Minibinder substitutions against a CinA family protein

The target was a CinA family protein from Chloroflexota, possibly a single domain of it.

Target sequence: MEQVSIENRVAKLLLEKGLTLSISESCTGGLLGHRLTDVAGSSGFFAGGVTAYSYDAKEKVLKIKRRALETYASVSKEIALEMAWAAQTLFASDCALAITGIAGPGGNKPGKPVGLTYIALTTPTNAYWQKHIWQGDRASNKQQSVEAALVFLEAMIK

Starting binder sequence: MAKKKKFKYRIRFESEAFNENGKAVRVENDEVESSEDDLEKVLRELQKESEEFFALFGFAKVKVKIVEVERL

Predicted starting complex, target first:
């Protein structure tokens, strides 16, 4: 039996539970939103998303305080959580996913290697996060981040 | 204290940040690994860290509770 894609499984769960989803992406550049909108009928759950690539975009569009960005840097659990809460607020969605990371080939810093990625999920009642260090090239790291975000959402709303 | 053992614990906790009306508007679930077996000390440290985190987002009232402890 052929496996249903993660996007379709997540869409089914969100629709069955009457939950809406928004997203905030950095390193994935819109790929998460692309995968979600590949699902026919995605307008039934998908409220929208923001690609907040720069510090300025995180501050000006997502309203993340500059001091927090300076304290934690953009690739951190703290900023991933705030990116998800910001999307949830901006779109008035039930759930939000956020992804921030270093897809490579460069961009690494002390303590923050290439492939480092934080994923945050907010629900109506809680927030959660994951840390990953992907071992692929830039394209593969972006795909792994999107896949992991969708799997995380599925696990947490089941 | 007859014997010191080096145990690691996975400690799951919930942090709540409250608005001025006393409603929890940010609720985070997280975990840490720790070799500290004094749970009151762990809770005080988690409380302090959560207060510092949420202060950067404008929250003055934060409550942390430990929800699960697992010895590894």

All structures here were computed models of the binder with its target, and every binding outcome was a prediction from those models, not a measurement.

In round 1, changing the binder's Asp30 to Val made it bind the target far worse in the prediction. Asp30, on the second strand, had formed a salt bridge with the target's Lys77 and had both hydrogen-bonded to and rested against its Trp129. Valine could supply neither polar interaction, which probably explained why no reliable complex emerged. The starting design remained the running best.

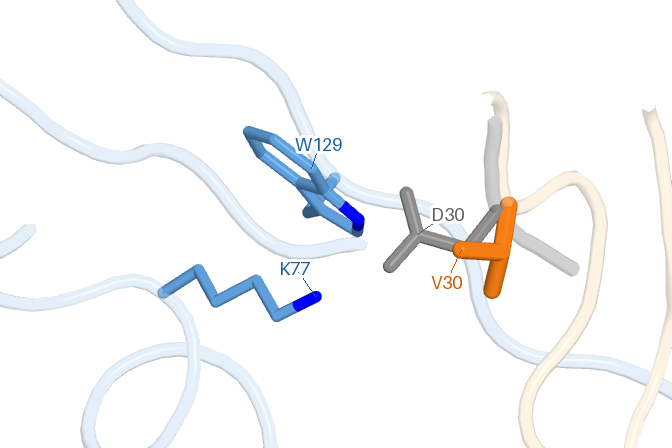
Asp30 to Val overlaid on the earlier pose by Lys77 and Trp129, with the old side chain gray, the new one orange and target residues blue. Dashes in these pictures mark polar contacts in a single prediction; the description keeps to bonds found in a majority of the models.

In round 2, Glu14 to Met was predicted to be detrimental to binding. This first-strand glutamate had only grazed the target's Asn126, so its contacts did little to explain why the variant's placement became uncertain. Glu14 stayed.

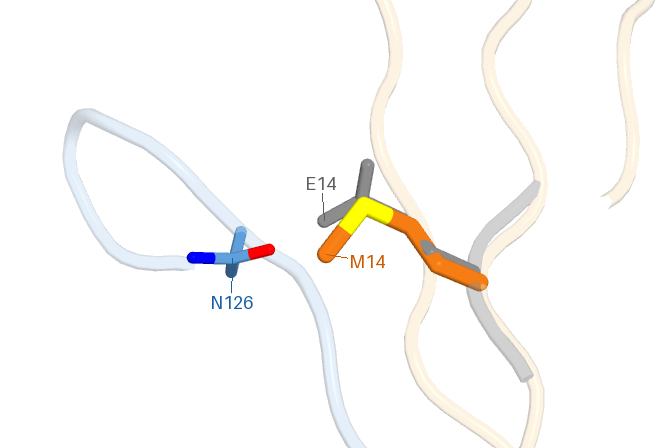
Glu14 to Met near the target's Asn126.

Against the running best, Asn29 to Tyr in round 3 likely lost on binding. Asn29 had paired its backbone with the target's Ala127, joining the binder's second strand to a target strand, while also hydrogen-bonding to Asn126 and lying against Tyr128. The variant had no dependable pose and was dropped. Tyrosine may have been too large for this spot.

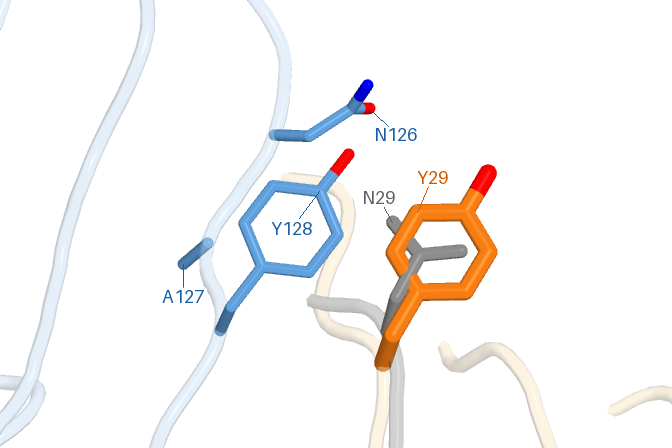
Asn29 to Tyr beside the target's Asn126, Ala127 and Tyr128.

Round 4 took Phe54 to Leu, and predicted binding deteriorated sharply versus the running best. Phe54, on the binder's helix, had leaned on the target's Trp85. With leucine the model settled on no clear arrangement, suggesting that a hydrophobic side chain alone could not replace the ring. Phe54 was retained.

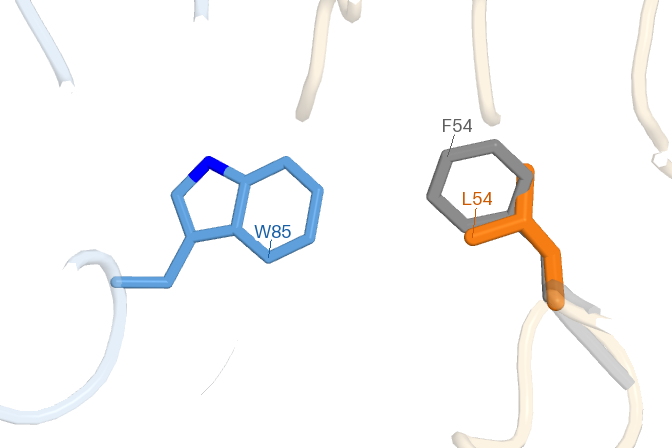
Phe54 to Leu next to the target's Trp85.

In round 5, Phe54 to Gln made the binder's predicted binding worse. The ring against Trp85 was again gone and the pose again unreliable, so this too was discarded. Polar glutamine cost less than leucine had, which pointed to aromatic shape, more than simple greasiness, as the useful property.

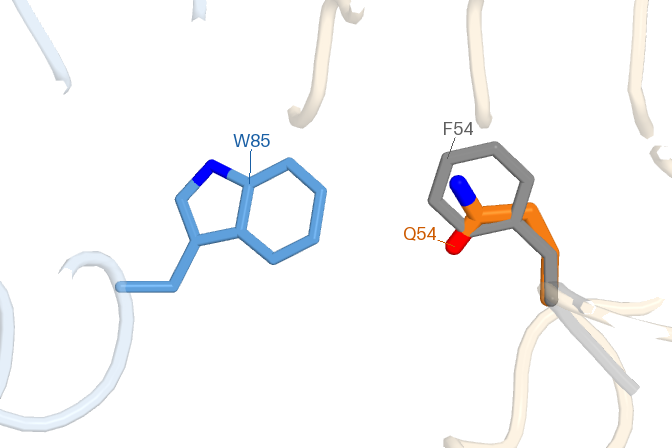
Phe54 to Gln with the target's Trp85.

For modelled binding, Glu52 to Leu in round 6 was beneficial. The helix glutamate had only brushed the target's Tyr72, and leucine made no lasting target contact. Elsewhere, the binder's Glu28 gained a hydrogen bond to Trp85 and Asn29 gained one to the Ala127 backbone, while Phe54 lost its contact with Trp85. The benefit was presumably indirect, perhaps through leucine's tendency to favor a helix. This variant became the running best.

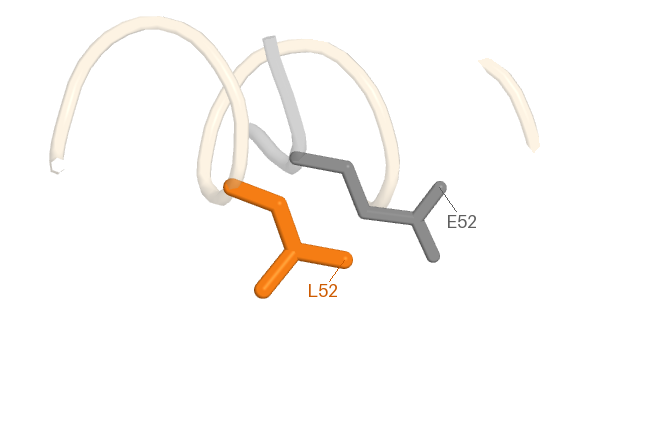
Glu52 to Leu, with no target residue near enough to draw.

Against the new running best, Phe57 to His in round 7 likely lost on binding by a wide margin. Phe57, on the helix, had sat against the target's Ala68 and Glu82. Histidine's rigid, more polar ring may have given up that fit without placing its nitrogens usefully. The variant could not be positioned with confidence and was set aside.

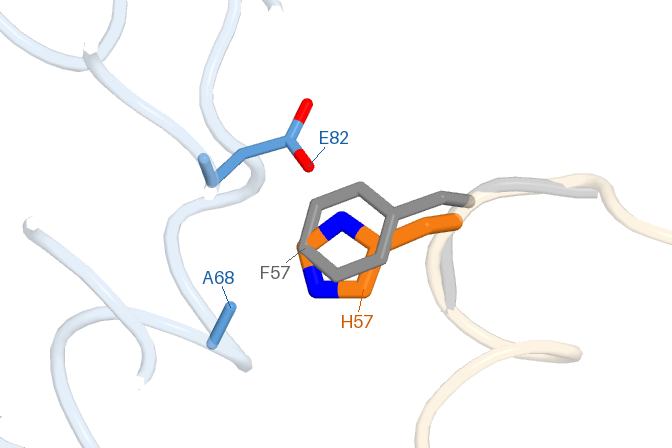
Phe57 to His overlaid on the earlier pose by the target's Ala68 and Glu82.

Round 8 took Asp30 to Ile, and computed binding fell steeply. In the running best, Asp30 lay against the target's Lys77, paired with its charge and hydrogen-bonded to Trp129. Isoleucine offered more nonpolar surface than valine but likewise had no charge or hydrogen-bond acceptor on its side chain. It gave no convincing complex and was not kept.

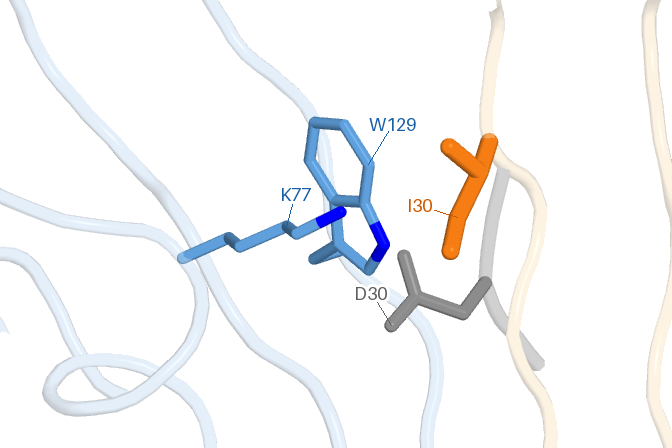
Asp30 to Ile overlaid on the earlier pose by the target's Lys77 and Trp129.

In round 9, Asp30 to Leu left the binder predicted to bind far worse, again without a trustworthy pose. Leucine lacks the beta branching of valine and isoleucine, so branching was an unlikely culprit. What all three had removed was the carboxylate serving Lys77 and Trp129. Asp30 stayed.

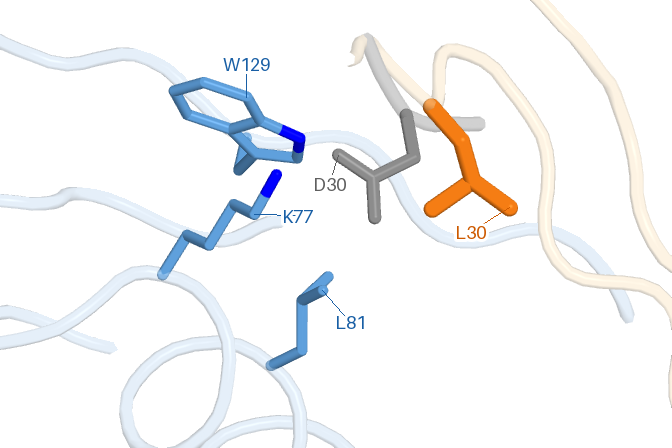
Asp30 to Leu overlaid on the earlier pose among the target's Lys77, Leu81 and Trp129.

For predicted binding, Glu31 to Asp in round 10 was strongly detrimental. Glu31, on the second strand, had rested on the target's Trp129 and made a backbone hydrogen bond to Lys77. Aspartate kept the charge but was one carbon shorter and is less suited to strands, either of which might have unsettled the pose. The substitution was rejected.

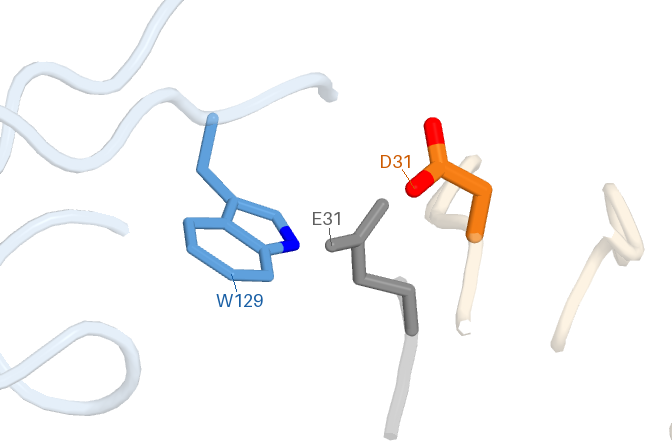
Glu31 to Asp beside the target's Trp129.

Against the running best, Leu56 to Ala in round 11 likely lost heavily on binding. Leu56 had reached from the binder's helix to Arg67 and Ala68 on a target helix. A lone methyl group probably left that surface uncovered, and the modelled arrangement became doubtful. Leu56 was kept.

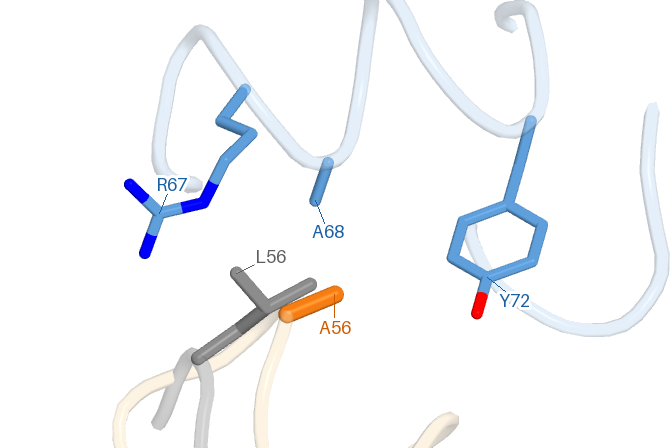
Leu56 to Ala facing the target's Arg67, Ala68 and Tyr72.

Round 12 took Arg26 to Lys, and expected binding deteriorated greatly. Arg26, on the second strand, had formed a salt bridge with the target's Glu82 and lain against Trp85. Lysine preserved the positive charge yet yielded no reliable complex, suggesting that arginine's reach and flat guanidinium group mattered. The running best was unchanged.

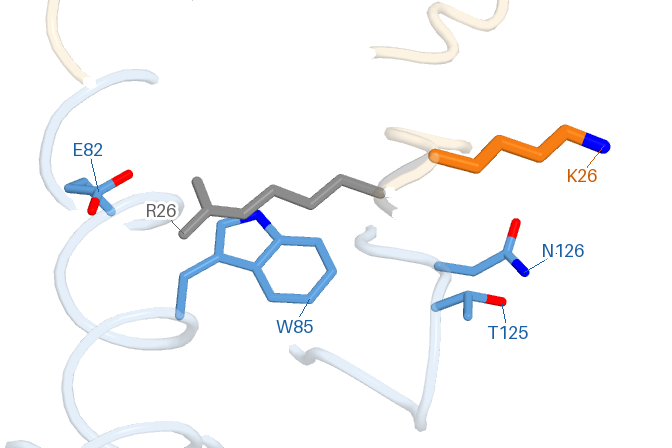
Arg26 to Lys overlaid on the earlier pose near the target's Glu82, Trp85, Thr125 and Asn126.

In round 13, Arg26 to His also made the binder's predicted binding far worse. Histidine offered a flat group, but it is shorter and mostly uncharged, and probably could not stand in for arginine at Trp85 and Glu82. Its pose was uncertain, and Arg26 stayed.

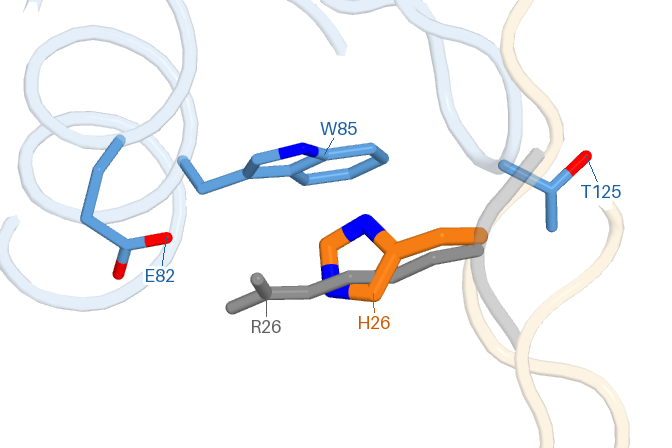
Arg26 to His overlaid on the earlier pose near the target's Glu82, Trp85 and Thr125.

For computed binding, Glu28 to Leu in round 14 was strongly beneficial. This second-strand glutamate had touched the target's Leu81 and Trp85 and hydrogen-bonded to the latter. Leucine gave up the hydrogen bond and nestled against Leu81 and Ala127, while the binder's Phe53 and Phe54 both regained contact with Trp85. This largely nonpolar patch apparently suited a hydrocarbon better than a charge. The variant, now carrying Leu28 and Leu52, became the running best.

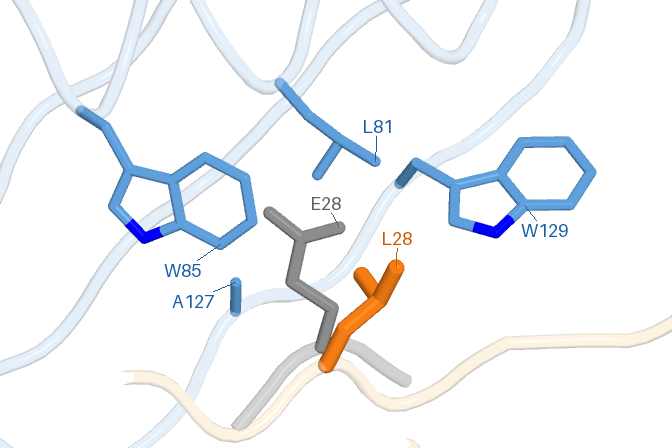
Glu28 to Leu among the target's Leu81, Trp85, Ala127 and Trp129.

Against that running best, Lys6 to Glu in round 15 likely tied on binding. Neither side chain at this loop position held a contact with the target, which was consistent with a charge reversal making little difference. Lys6 was left in place.

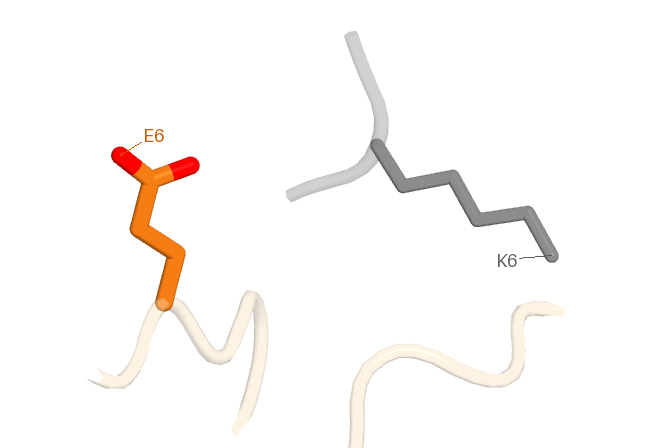
Lys6 to Glu, with the old binder overlaid on the new pose and no target residue near enough to draw.

Round 16 took Phe57 to Gln, and predicted binding improved greatly. Where phenylalanine had met the target's Ala68 and Glu82, glutamine lay against Glu82 and Trp85. The binder's Phe53 gained contacts with Leu81 and Glu82 and a backbone hydrogen bond to Tyr72, although Arg26 lost its salt bridge to Glu82 and Leu56 lost a contact with Tyr72. A slim, flexible side chain may have let the helix settle in a way that neither ring allowed, though histidine had been tried before Leu28 was present. Gln57 joined the running best.

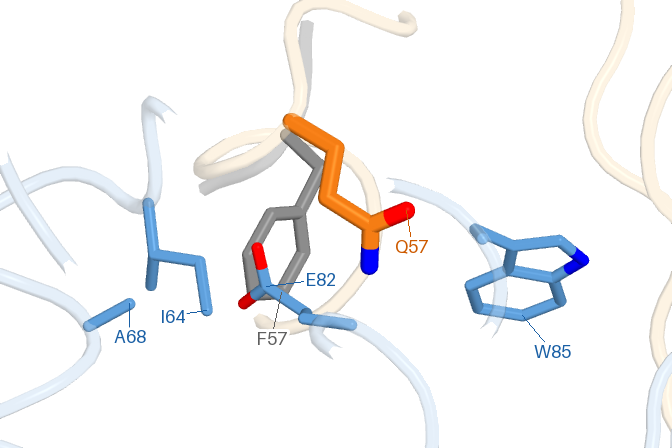
Phe57 to Gln among the target's Ile64, Ala68, Glu82 and Trp85.

In round 17, Asn29 to His made no appreciable difference to predicted binding. Histidine kept the hydrogen bond to the target's Asn126, the backbone pairing with Ala127 and the contact with Tyr128. It lay against Asn126 as well, but lacked asparagine's extra bond to the Ala127 backbone. The binder's Val27 gained a backbone bond with Thr125, while Phe53 lost its bond to Tyr72. These trades seemed to cancel, and this compact polar ring was tolerated where the larger tyrosine had not been. Asn29 stayed.

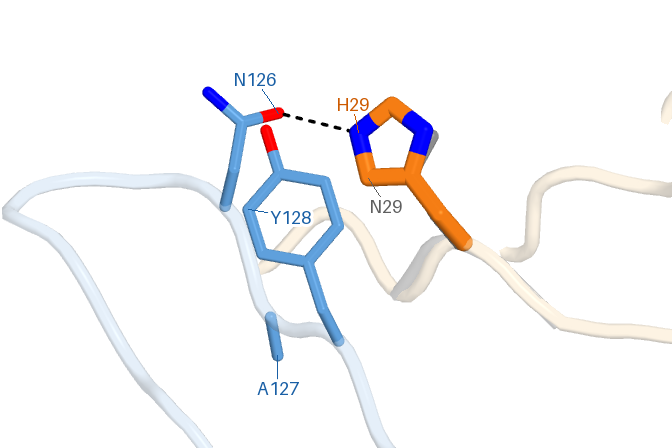
Asn29 to His alongside the target's Asn126, Ala127 and Tyr128.

For modelled binding, Glu31 to Leu in round 18 was neutral. Glutamate's contact with the target's Trp129 gave way to a backbone hydrogen bond from position 31 to Lys77, and the binder's Leu56 touched Tyr72 again. Taken with the aspartate result, this suggested that side-chain bulk or strand preference mattered more here than negative charge. Glu31 was retained.

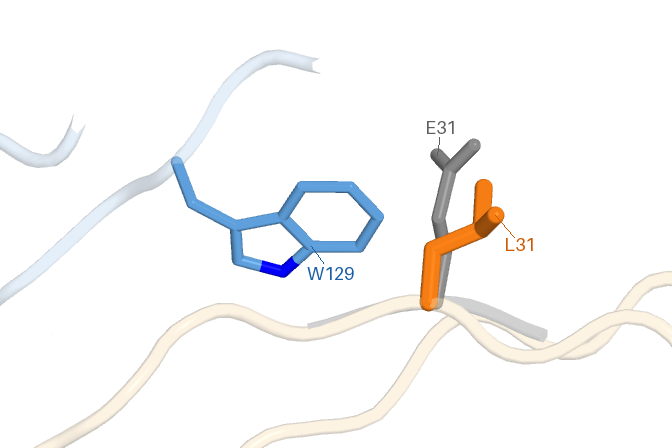
Glu31 to Leu beside the target's Trp129.

The best design overall was the one from round 16, carrying Glu52 to Leu, Glu28 to Leu and Phe57 to Gln. It was predicted to bind far better than the starting design, and its interface was modelled with confidence.

Final binder sequence: MAKKKKFKYRIRFESEAFNENGKAVRVLNDEVESSEDDLEKVLRELQKESELFFALQGFAKVKVKIVEVERL

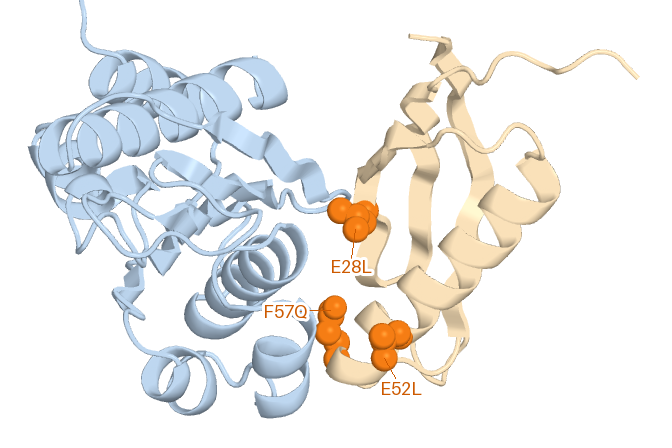
The whole final complex, with the target pale blue, the binder pale orange and the side chains that differ from the start as orange spheres.

The predictions favored a binder that paired one strand with the target's Ala127, through the backbones of Val27 and Asn29, and laid a helix across the surface around Tyr72, Leu81, Glu82 and Trp85. Along the binder's strand, they favored arginine at 26 against Trp85, leucine at 28 against Leu81 and Ala127, a modestly sized hydrogen-bonding residue such as asparagine or histidine at 29, and aspartate at 30 for Lys77 and Trp129. Position 31 accepted glutamate or leucine.

On the binder's helix, Phe53 had the broadest reach across the target, though it was never varied. The models preferred an aromatic ring at 54 by Trp85, leucine's bulk at 56 against Arg67 and Ala68, and flexible glutamine at 57 by Glu82 and Trp85, with leucine at 52 apparently helping indirectly. They disfavored aliphatic side chains at 30, lysine or histidine at 26, tyrosine at 29, aspartate at 31, leucine or glutamine at 54, alanine at 56, histidine at 57 and, for unclear reasons, methionine at 14.